# Tuning a minibinder against a GspG domain protein

The target is the type II secretion system protein GspG C-terminal domain-containing protein from unclassified Planctomycetota.

Target sequence: MCKQRAMAMPVSMTWLVLAGLLAGCAELSENWSPATIAETELRGNKIIAALKRYRSEYRFYPKHLDALAPRYLPAIPAPTAGDRVWHYATLDAGSAFQLWVEGKAADNRGYLFDSATGRWMHLRPLPGNG

Starting minibinder: MVTQEDIASLLSRLVRQLRRRVNGEPVDASELASIEREYERYSREVGDDDPELQGNMGQIRRILRALRQ

Backbone model:
């Protein structure tokens, strides 16, 4: 249970809480709330735009995100989801990339952008180890 | 029958190995071999009628190729 100063929100709002929270243990996944994921995606999209500008000039994506700053992006904005660290790798000899966040040790969730599909996707927990 | 959940789960396992590579940690060759066997099984079952599954399968293939190098 999150020990907040929960100012006694009335239980009659449970309909919204039920739908919006998955709330029980979902706050282990406060790192994965829709708002947190949306903010991570917003910040990630700035990185993705910088990556595309880099590639338009160099023909390949950079090996590390650090190459984007300060020329293509003033600084790399931190993600808000998961362990709050961007993970990044290039593929296909620098012609594609993956950009993602993932949970800490026991948390198998993630959120990943794949340059080849142009889409964000959820990484799901493994069956059996949840 | 291969589902979106199956592919997403396999990709999750694979991306954690990719993170290890990026962080300079050793990649688990046994886990990669297991992932590759699952990928090959799934690739025989996924049809061309689901572009999202198709894209995810291609992504798995590209990451596997990168991790073998």

All structures here are predicted, and every binding outcome is computed from them rather than measured.

## 1. p.Ser12Trp

Ser12, on the binder's first helix, rests against target Leu123 and hydrogen-bonds to the backbone of Asn108 and Arg124. The tryptophan variant is predicted to bind far more strongly than the starting design, and it becomes the current lead.

Trp12 spreads across target Glu102, Asn108, Arg109, Gly110, Leu123, Arg124 and Pro125. The broad indole probably fills space that serine leaves empty, outweighing the loss of the serine's hydrogen bonds and of binder Arg16's salt bridge to target Glu102.

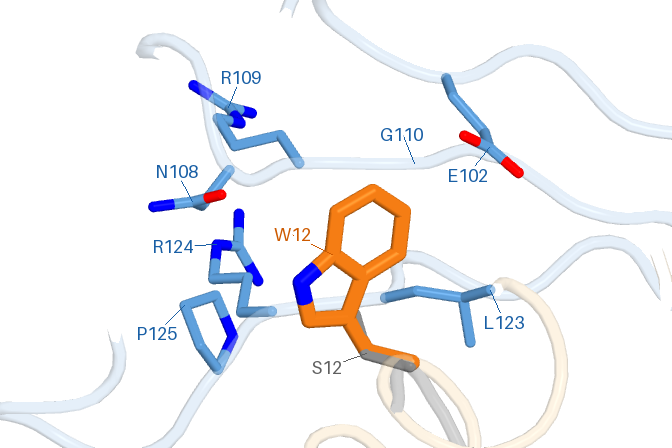
Binder p.Ser12Trp, with the old side chain gray, the new one orange, and target residues including Asn108, Gly110 and Leu123 blue. The close-ups each come from a single predicted structure, whose polar contacts are dashed; the text follows the consensus of the predictions, so the two can differ.

## 2. p.Asp6Glu + p.Leu18Phe

On helix 1, Asp6 grazes target Leu126, while Leu18 sits against Ala89 and Trp100 on the target's strands. Incorporating both mutations is predicted to reduce affinity sharply, so neither is kept.

Glu6 settles onto Leu126 and Phe18 adds target Leu91, but binder Val22 leaves Ala89 and binder Gln59 loses its hydrogen bond to target Gln98. The rigid ring may push its neighbors away.

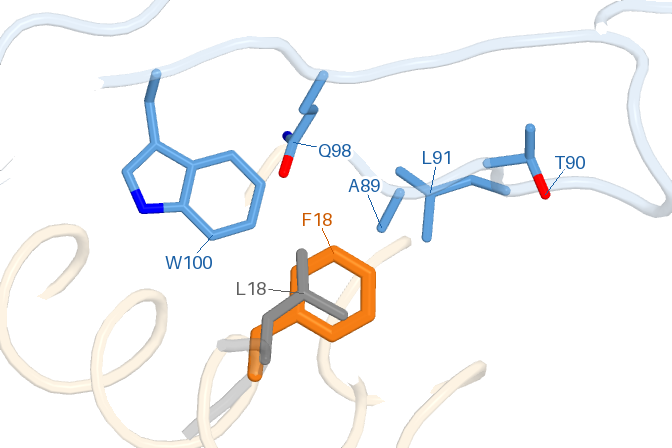
Binder p.Leu18Phe beside target Ala89, Leu91 and Trp100.

## 3. p.Glu5Gln + p.Val15Ser + p.Val22His

Along helix 1, Glu5 has no stable partner, Val15 lies against target Trp100, Leu112 and Leu123, and Val22 meets Ala89. Were the binder to take on these mutations, the expected result would be a large loss of binding. The lead stands.

His22 hydrogen-bonds to the backbone of target Tyr88, but Gln5 and Ser15 only brush the target. A small polar serine facing a hydrophobic patch is a plausible culprit, though it is not tested alone.

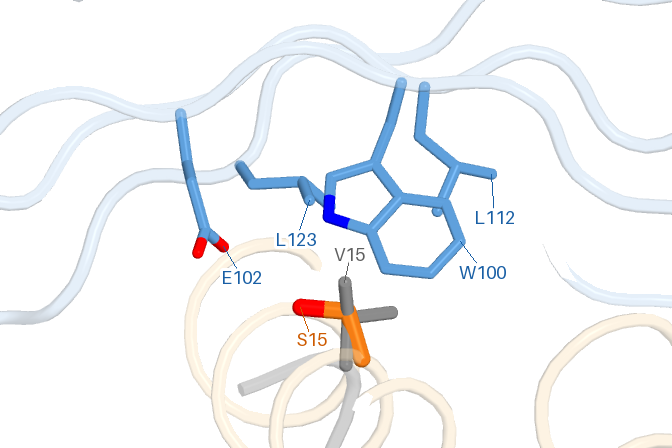
Binder p.Val15Ser beside target Trp100, Leu112 and Leu123.

## 4. p.Glu5Arg + p.Arg16Gln

Binder Glu5 still lacks a steady contact, and Arg16 only skims target Glu102 and Asn108. For this variant, the modelled interface binds about as well as the current lead's, and the mutations are not retained.

Arg5 reaches target Leu126, while Gln16 stays marginally in touch with Glu102. Neither charge appears important in this background, although opposing effects could cancel.

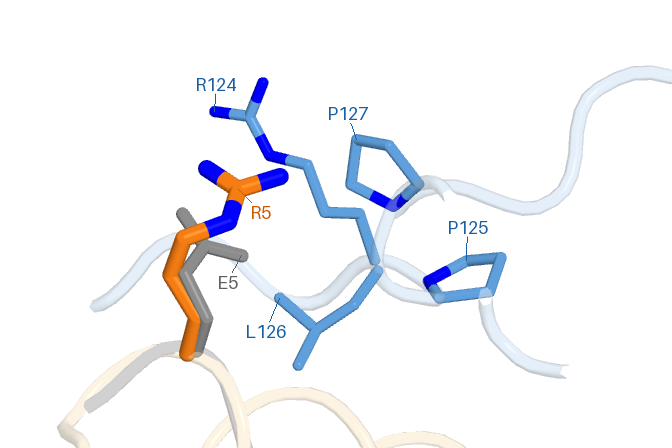
Binder p.Glu5Arg near target Arg124, Pro125 and Leu126.

## 5. p.Asp6Glu + p.Ala8Leu

Binder Asp6 lightly contacts target Leu126, and Ala8 hovers over the stretch from Met121 to Arg124. Together, these mutations boost predicted affinity for the target, and both enter the current lead.

Glu6 lies against Leu126, Leu8 meets Leu123, and binder Trp12 gains a hydrogen bond to the target's Asn108 backbone. Longer side chains probably close gaps near the start of helix 1, though the credit cannot be divided. Glu6 also appears in variant 2, which shifts suspicion there toward Phe18.

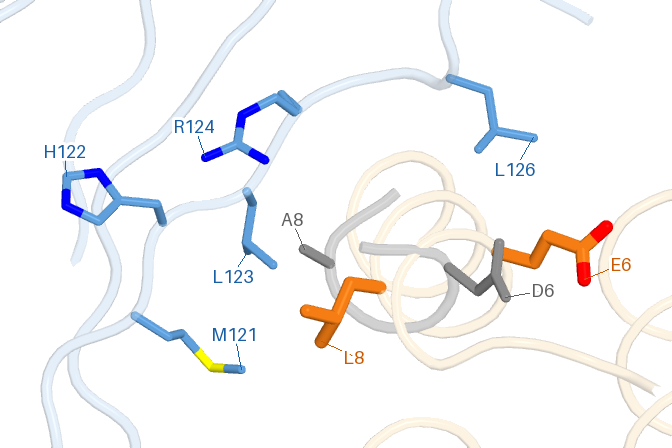
Binder p.Ala8Leu + p.Asp6Glu beside target Leu123, Arg124 and Leu126.

## 6. p.Arg16His + p.Gln59Lys

Binder Arg16 now hydrogen-bonds to target Asn108, while Gln59, on helix 3, leans on target Asp114. This variant is predicted to show weaker binding than the current lead, and it is set aside.

His16 preserves the hydrogen bond, and Lys59 adds a salt bridge to Asp114 and contact with target Met121. These contacts do not explain the decline, and a new salt bridge evidently guarantees nothing.

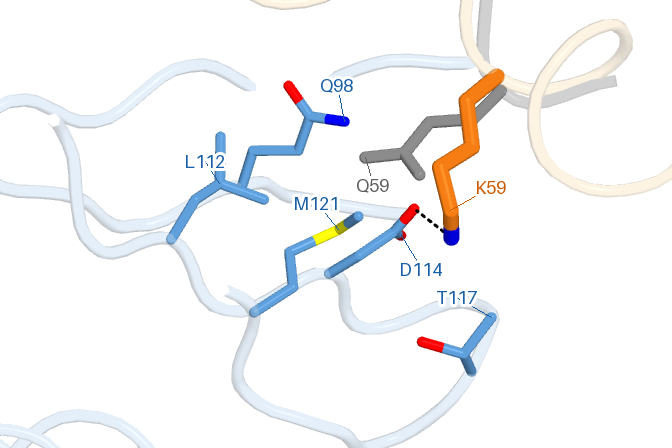
Binder p.Gln59Lys near target Gln98, Asp114 and Met121.

## 7. p.Val15Ile + p.Ile63Leu

Binder Val15 contacts target Trp100 and Leu112, and Ile63, on helix 3, contacts Leu91 and Gln98. Incorporating these conservative mutations is expected to reduce affinity, so both are dropped.

Ile15 keeps the same partners, but Leu63 loses Gln98. Binder Leu11 also leaves target Met121, and Trp12 loses its hydrogen bond. The fit may be snug enough that an extra methyl or a shifted branch unsettles it.

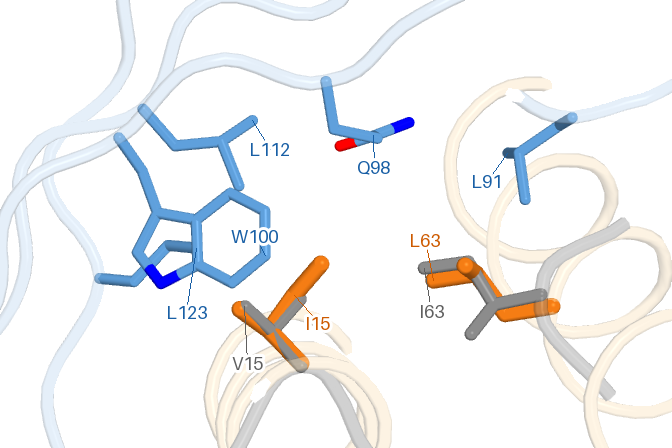
Binder p.Val15Ile + p.Ile63Leu with target Leu91, Gln98, Trp100 and Leu112.

## 8. p.Glu5Asn + p.Arg19Pro + p.Asn23Phe

Binder Arg19 lies across target His87 and Trp100 and forms a salt bridge with Glu102. Glu5 and Asn23 merely graze target Leu126 and His87, respectively. Were the binder to adopt all three mutations, predicted binding would fall steeply. The lead is unchanged.

No reliable bound arrangement emerges. Proline is the likeliest cause, since it removes arginine's charge and reach and tends to disrupt a helix.

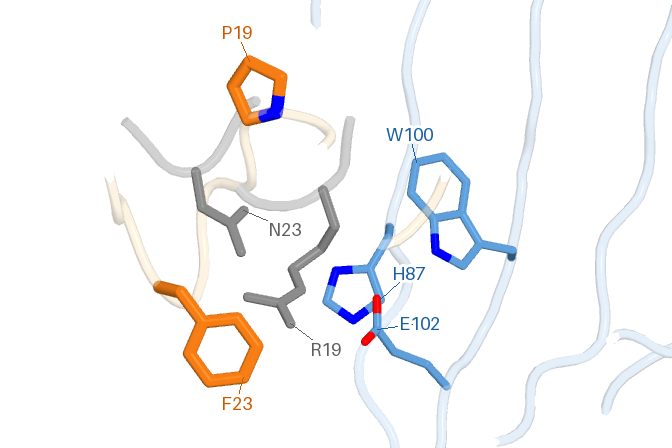
Binder p.Arg19Pro + p.Asn23Phe, overlaid on the earlier design's pose, near target His87, Trp100 and Glu102.

## 9. p.Trp12Leu + p.Arg19His

Binder Trp12 fills the site around target Gly110 and Leu123, and Arg19 pairs with Glu102. For this variant, the interface is computed to bind far worse, and the mutations are discarded.

The binder's placement becomes uncertain. Leucine offers less surface than tryptophan, and histidine is shorter than arginine and mostly uncharged, so two anchors may weaken at once.

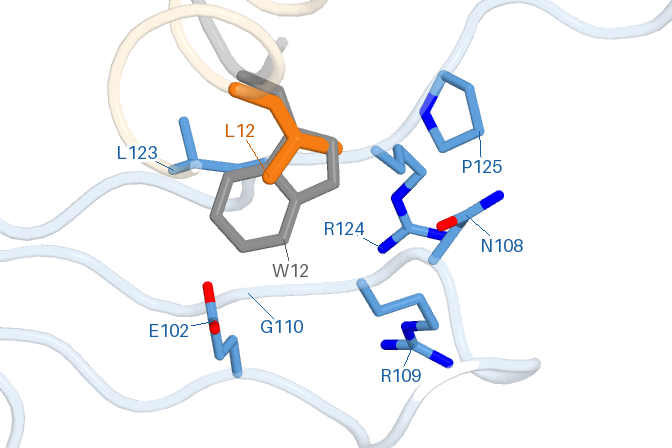
Binder p.Trp12Leu among target Asn108, Arg109, Gly110 and Leu123.

## 10. p.Glu5Ile + p.Glu6Leu + p.Leu18Met

Binder Glu5 brushes target Leu126, Glu6 rests on it, and Leu18 contacts Ala89 and Trp100. These mutations compromise predicted affinity for the target and are not carried forward.

Each new residue keeps its predecessor's partners, yet binder Leu11 loses target Met121 and Trp12 loses its hydrogen bond. Flexible methionine may seat the helix less firmly than leucine, but the contacts single out no cause.

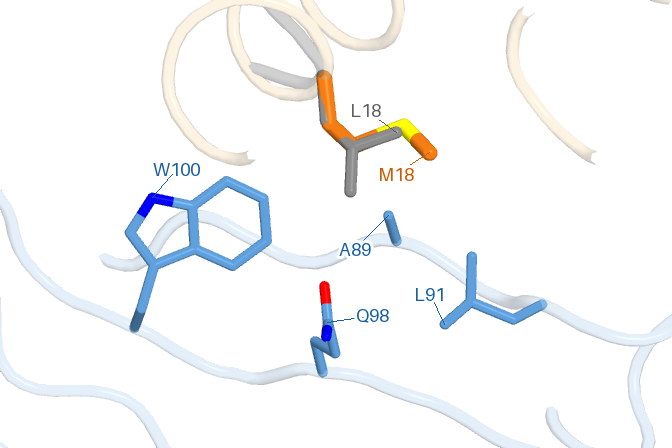
Binder p.Leu18Met beside target Ala89, Leu91 and Trp100.

## 11. p.Glu6Asp + p.Leu8Ile

Binder Glu6 and Leu8 lie against target Leu126 and Leu123, respectively. This variant is expected to show binding on par with the current lead, which stays in place.

Asp6 nearly withdraws from Leu126, while Ile8 holds Leu123. This suggests that the gain in variant 5 owes more to hydrophobic bulk at position 8 than to glutamate at 6.

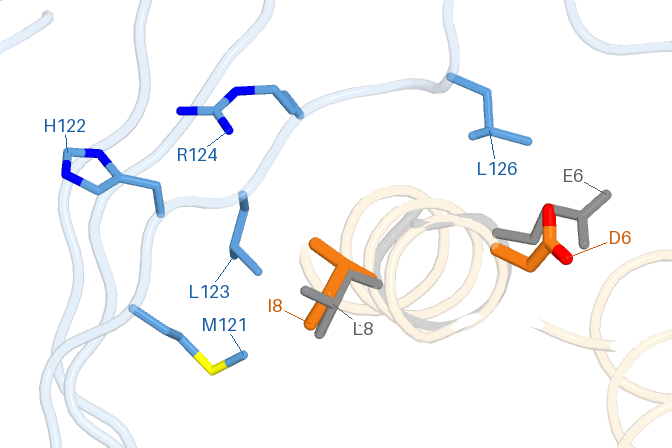
Binder p.Leu8Ile + p.Glu6Asp beside target Leu123, Arg124 and Leu126.

## 12. p.Ser9Ala + p.Gln59Ala + p.Ile63Ala

Binder Ser9 contacts target Pro125 and Leu126, hydrogen-bonding to the latter's backbone. On helix 3, Gln59 meets target Asp114, and Ile63 meets Leu91 and Gln98. Incorporating the three alanines is predicted to boost affinity, and all join the current lead.

Ala9 keeps the packing without the hydrogen bond, Ala59 bonds through its backbone to Gln98, and Ala63 makes only slight contact. Binder Asn56 gains a hydrogen bond to target Arg119, and binder Arg62 reaches Leu91. Smaller side chains may let helix 3 settle closer, and alanine favors helices, but no single mutation can claim the gain.

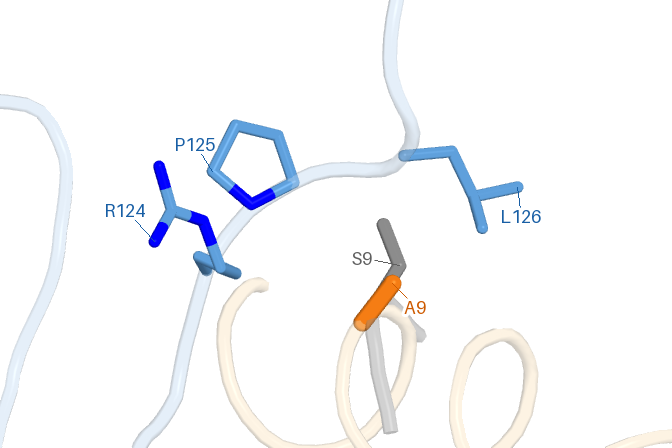
Binder p.Ser9Ala beside target Arg124, Pro125 and Leu126.

## 13. p.Glu5Met + p.Leu8Tyr + p.Ala59Tyr

Binder Glu5 now rests on target Leu126, Leu8 contacts Leu123, and the Ala59 backbone bonds to Gln98. Were the binder to take on these mutations, the modelled result would be a severe loss of binding. They are left behind.

The complex has no dependable predicted geometry. Either tyrosine could be too bulky for a site that accommodates a smaller side chain.

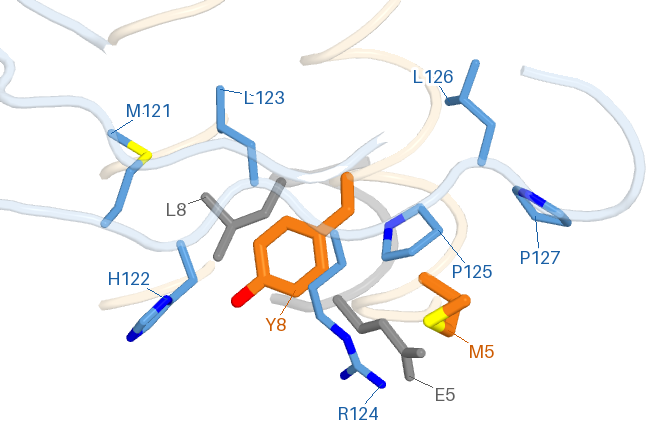
Binder p.Leu8Tyr + p.Glu5Met near target Met121, Leu123 and Leu126.

## 14. p.Leu11Trp + p.Arg19Tyr

On helix 1, Leu11 touches target Leu123, and Arg19 spans His87, Trp100 and Glu102. For this variant, the interface is expected to bind much worse, so the lead holds.

The binder cannot be placed with confidence. Trp11 may crowd the interface, and tyrosine, like proline and histidine before it, cannot reproduce the long, charged reach of Arg19.

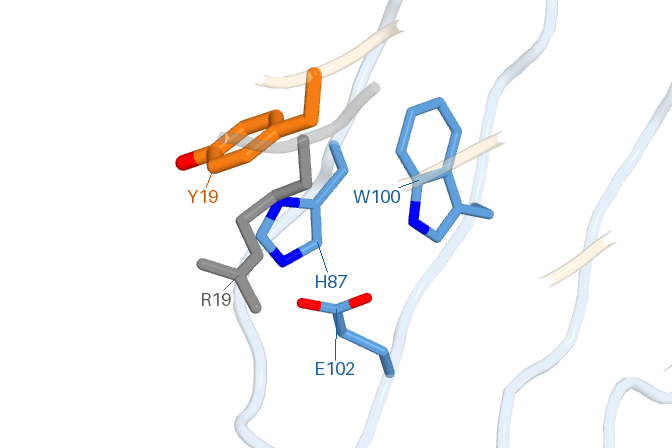
Binder p.Arg19Tyr beside target His87, Trp100 and Glu102.

## 15. p.Glu5Ile + p.Leu18Ala + p.Glu52Ala

Binder Glu5 contacts target Leu126, Leu18 covers Ala89 and Trp100, and Glu52, on helix 3, forms a salt bridge with Arg119. These mutations heavily compromise predicted affinity, and none is kept.

No trustworthy pose remains to inspect. The alanines would remove both hydrophobic packing and a charge pair, probably loosening both contacting helices.

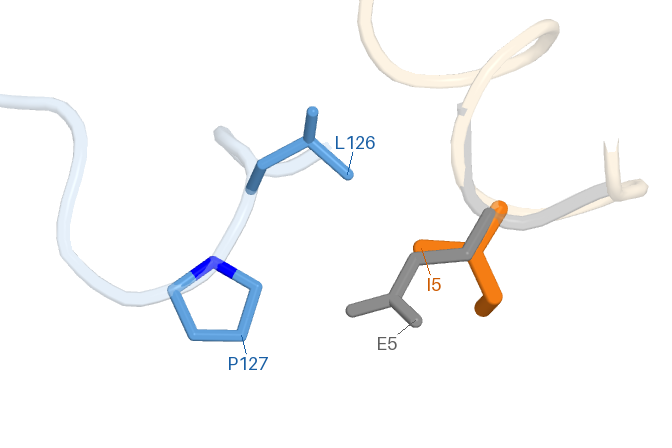
Binder p.Glu5Ile, overlaid on the earlier design's pose, near target Leu126 and Pro127.

## 16. p.Trp12Ile + p.Leu18Ile + p.Glu52Phe

Binder Trp12 occupies its broad site and hydrogen-bonds to target Asn108, Leu18 meets Ala89 and Trp100, and Glu52 pairs with Arg119. This variant is predicted to bind far more weakly than the current lead, and it is passed over.

Ile12 retains only target Arg109 and Leu123, Ile18 loses Ala89, and Phe52 touches Arg119 without a salt bridge. Binder Arg16 and Arg65 gain salt bridges to target Glu102 and Asp92, which apparently cannot make up for these losses.

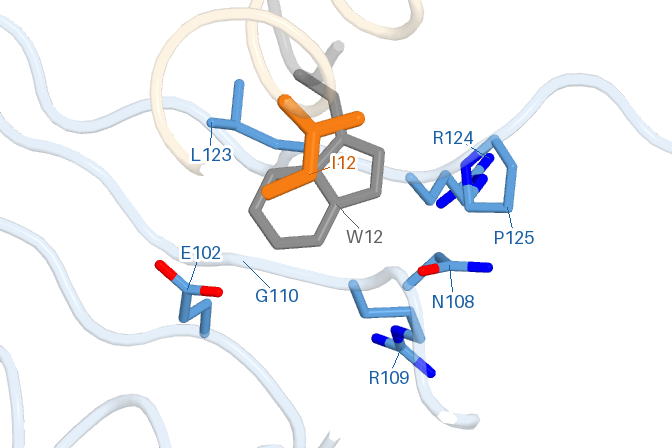
Binder p.Trp12Ile among target Asn108, Arg109, Gly110 and Leu123.

## 17. p.Leu18Arg + p.Glu52Pro + p.Arg62Asn

Binder Leu18 contacts target Ala89 and Trp100, and Glu52 pairs with Arg119. Arg62, on helix 3, lies along target Leu91, Asp92 and Ala116 and forms a salt bridge with Asp114. Incorporating these mutations is predicted to reduce affinity greatly, so the lead remains.

Arg18 loses Trp100, while Pro52 and Asn62 scarcely reach the target and form neither salt bridge. A charge on a hydrophobic patch and a proline in helix 3 probably add to the cost.

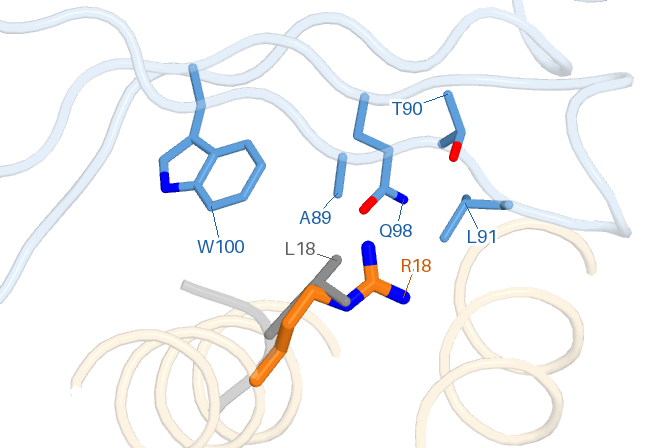
Binder p.Leu18Arg beside target Ala89, Leu91 and Trp100.

## What this target wants from a binder

The best design is variant 12, carrying p.Asp6Glu + p.Ala8Leu + p.Ser9Ala + p.Ser12Trp + p.Gln59Ala + p.Ile63Ala. Its interface is confidently modelled, and it is predicted to bind far better than the starting design.

Final sequence: MVTQEEILALLWRLVRQLRRRVNGEPVDASELASIEREYERYSREVGDDDPELQGNMGAIRRALRALRQ

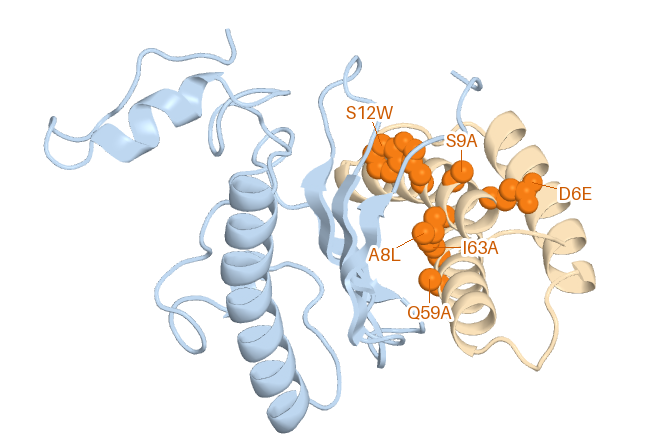
The final complex, with the target pale blue, the binder pale orange, and side chains that differ from the start as orange spheres.

Above all, the predictions favor tryptophan at binder position 12, filling the site around target Asn108, Gly110 and Leu123. It is the only mutation tested alone, so the other preferences are less certain.

On helix 1, they favor aliphatic side chains of moderate size: leucine or isoleucine at 8 and leucine at 11 against target Leu123, valine at 15 against Trp100 and Leu112, and leucine at 18 and valine at 22 over Ala89. Every variant that replaces Leu18 fares worse. Binder positions 5 and 6 appear more forgiving.

They also favor keeping three salt bridges: binder Arg19 with target Glu102, binder Glu52 with target Arg119, and binder Arg62 with target Asp114. Alanines at binder positions 9, 59 and 63 do well as a set.

The changes to avoid, on these predictions, are shrinking Trp12, replacing Arg19, putting polar residues at 15 or 18, placing proline within the helices, and introducing aromatic rings at 8, 11, 18 or 59.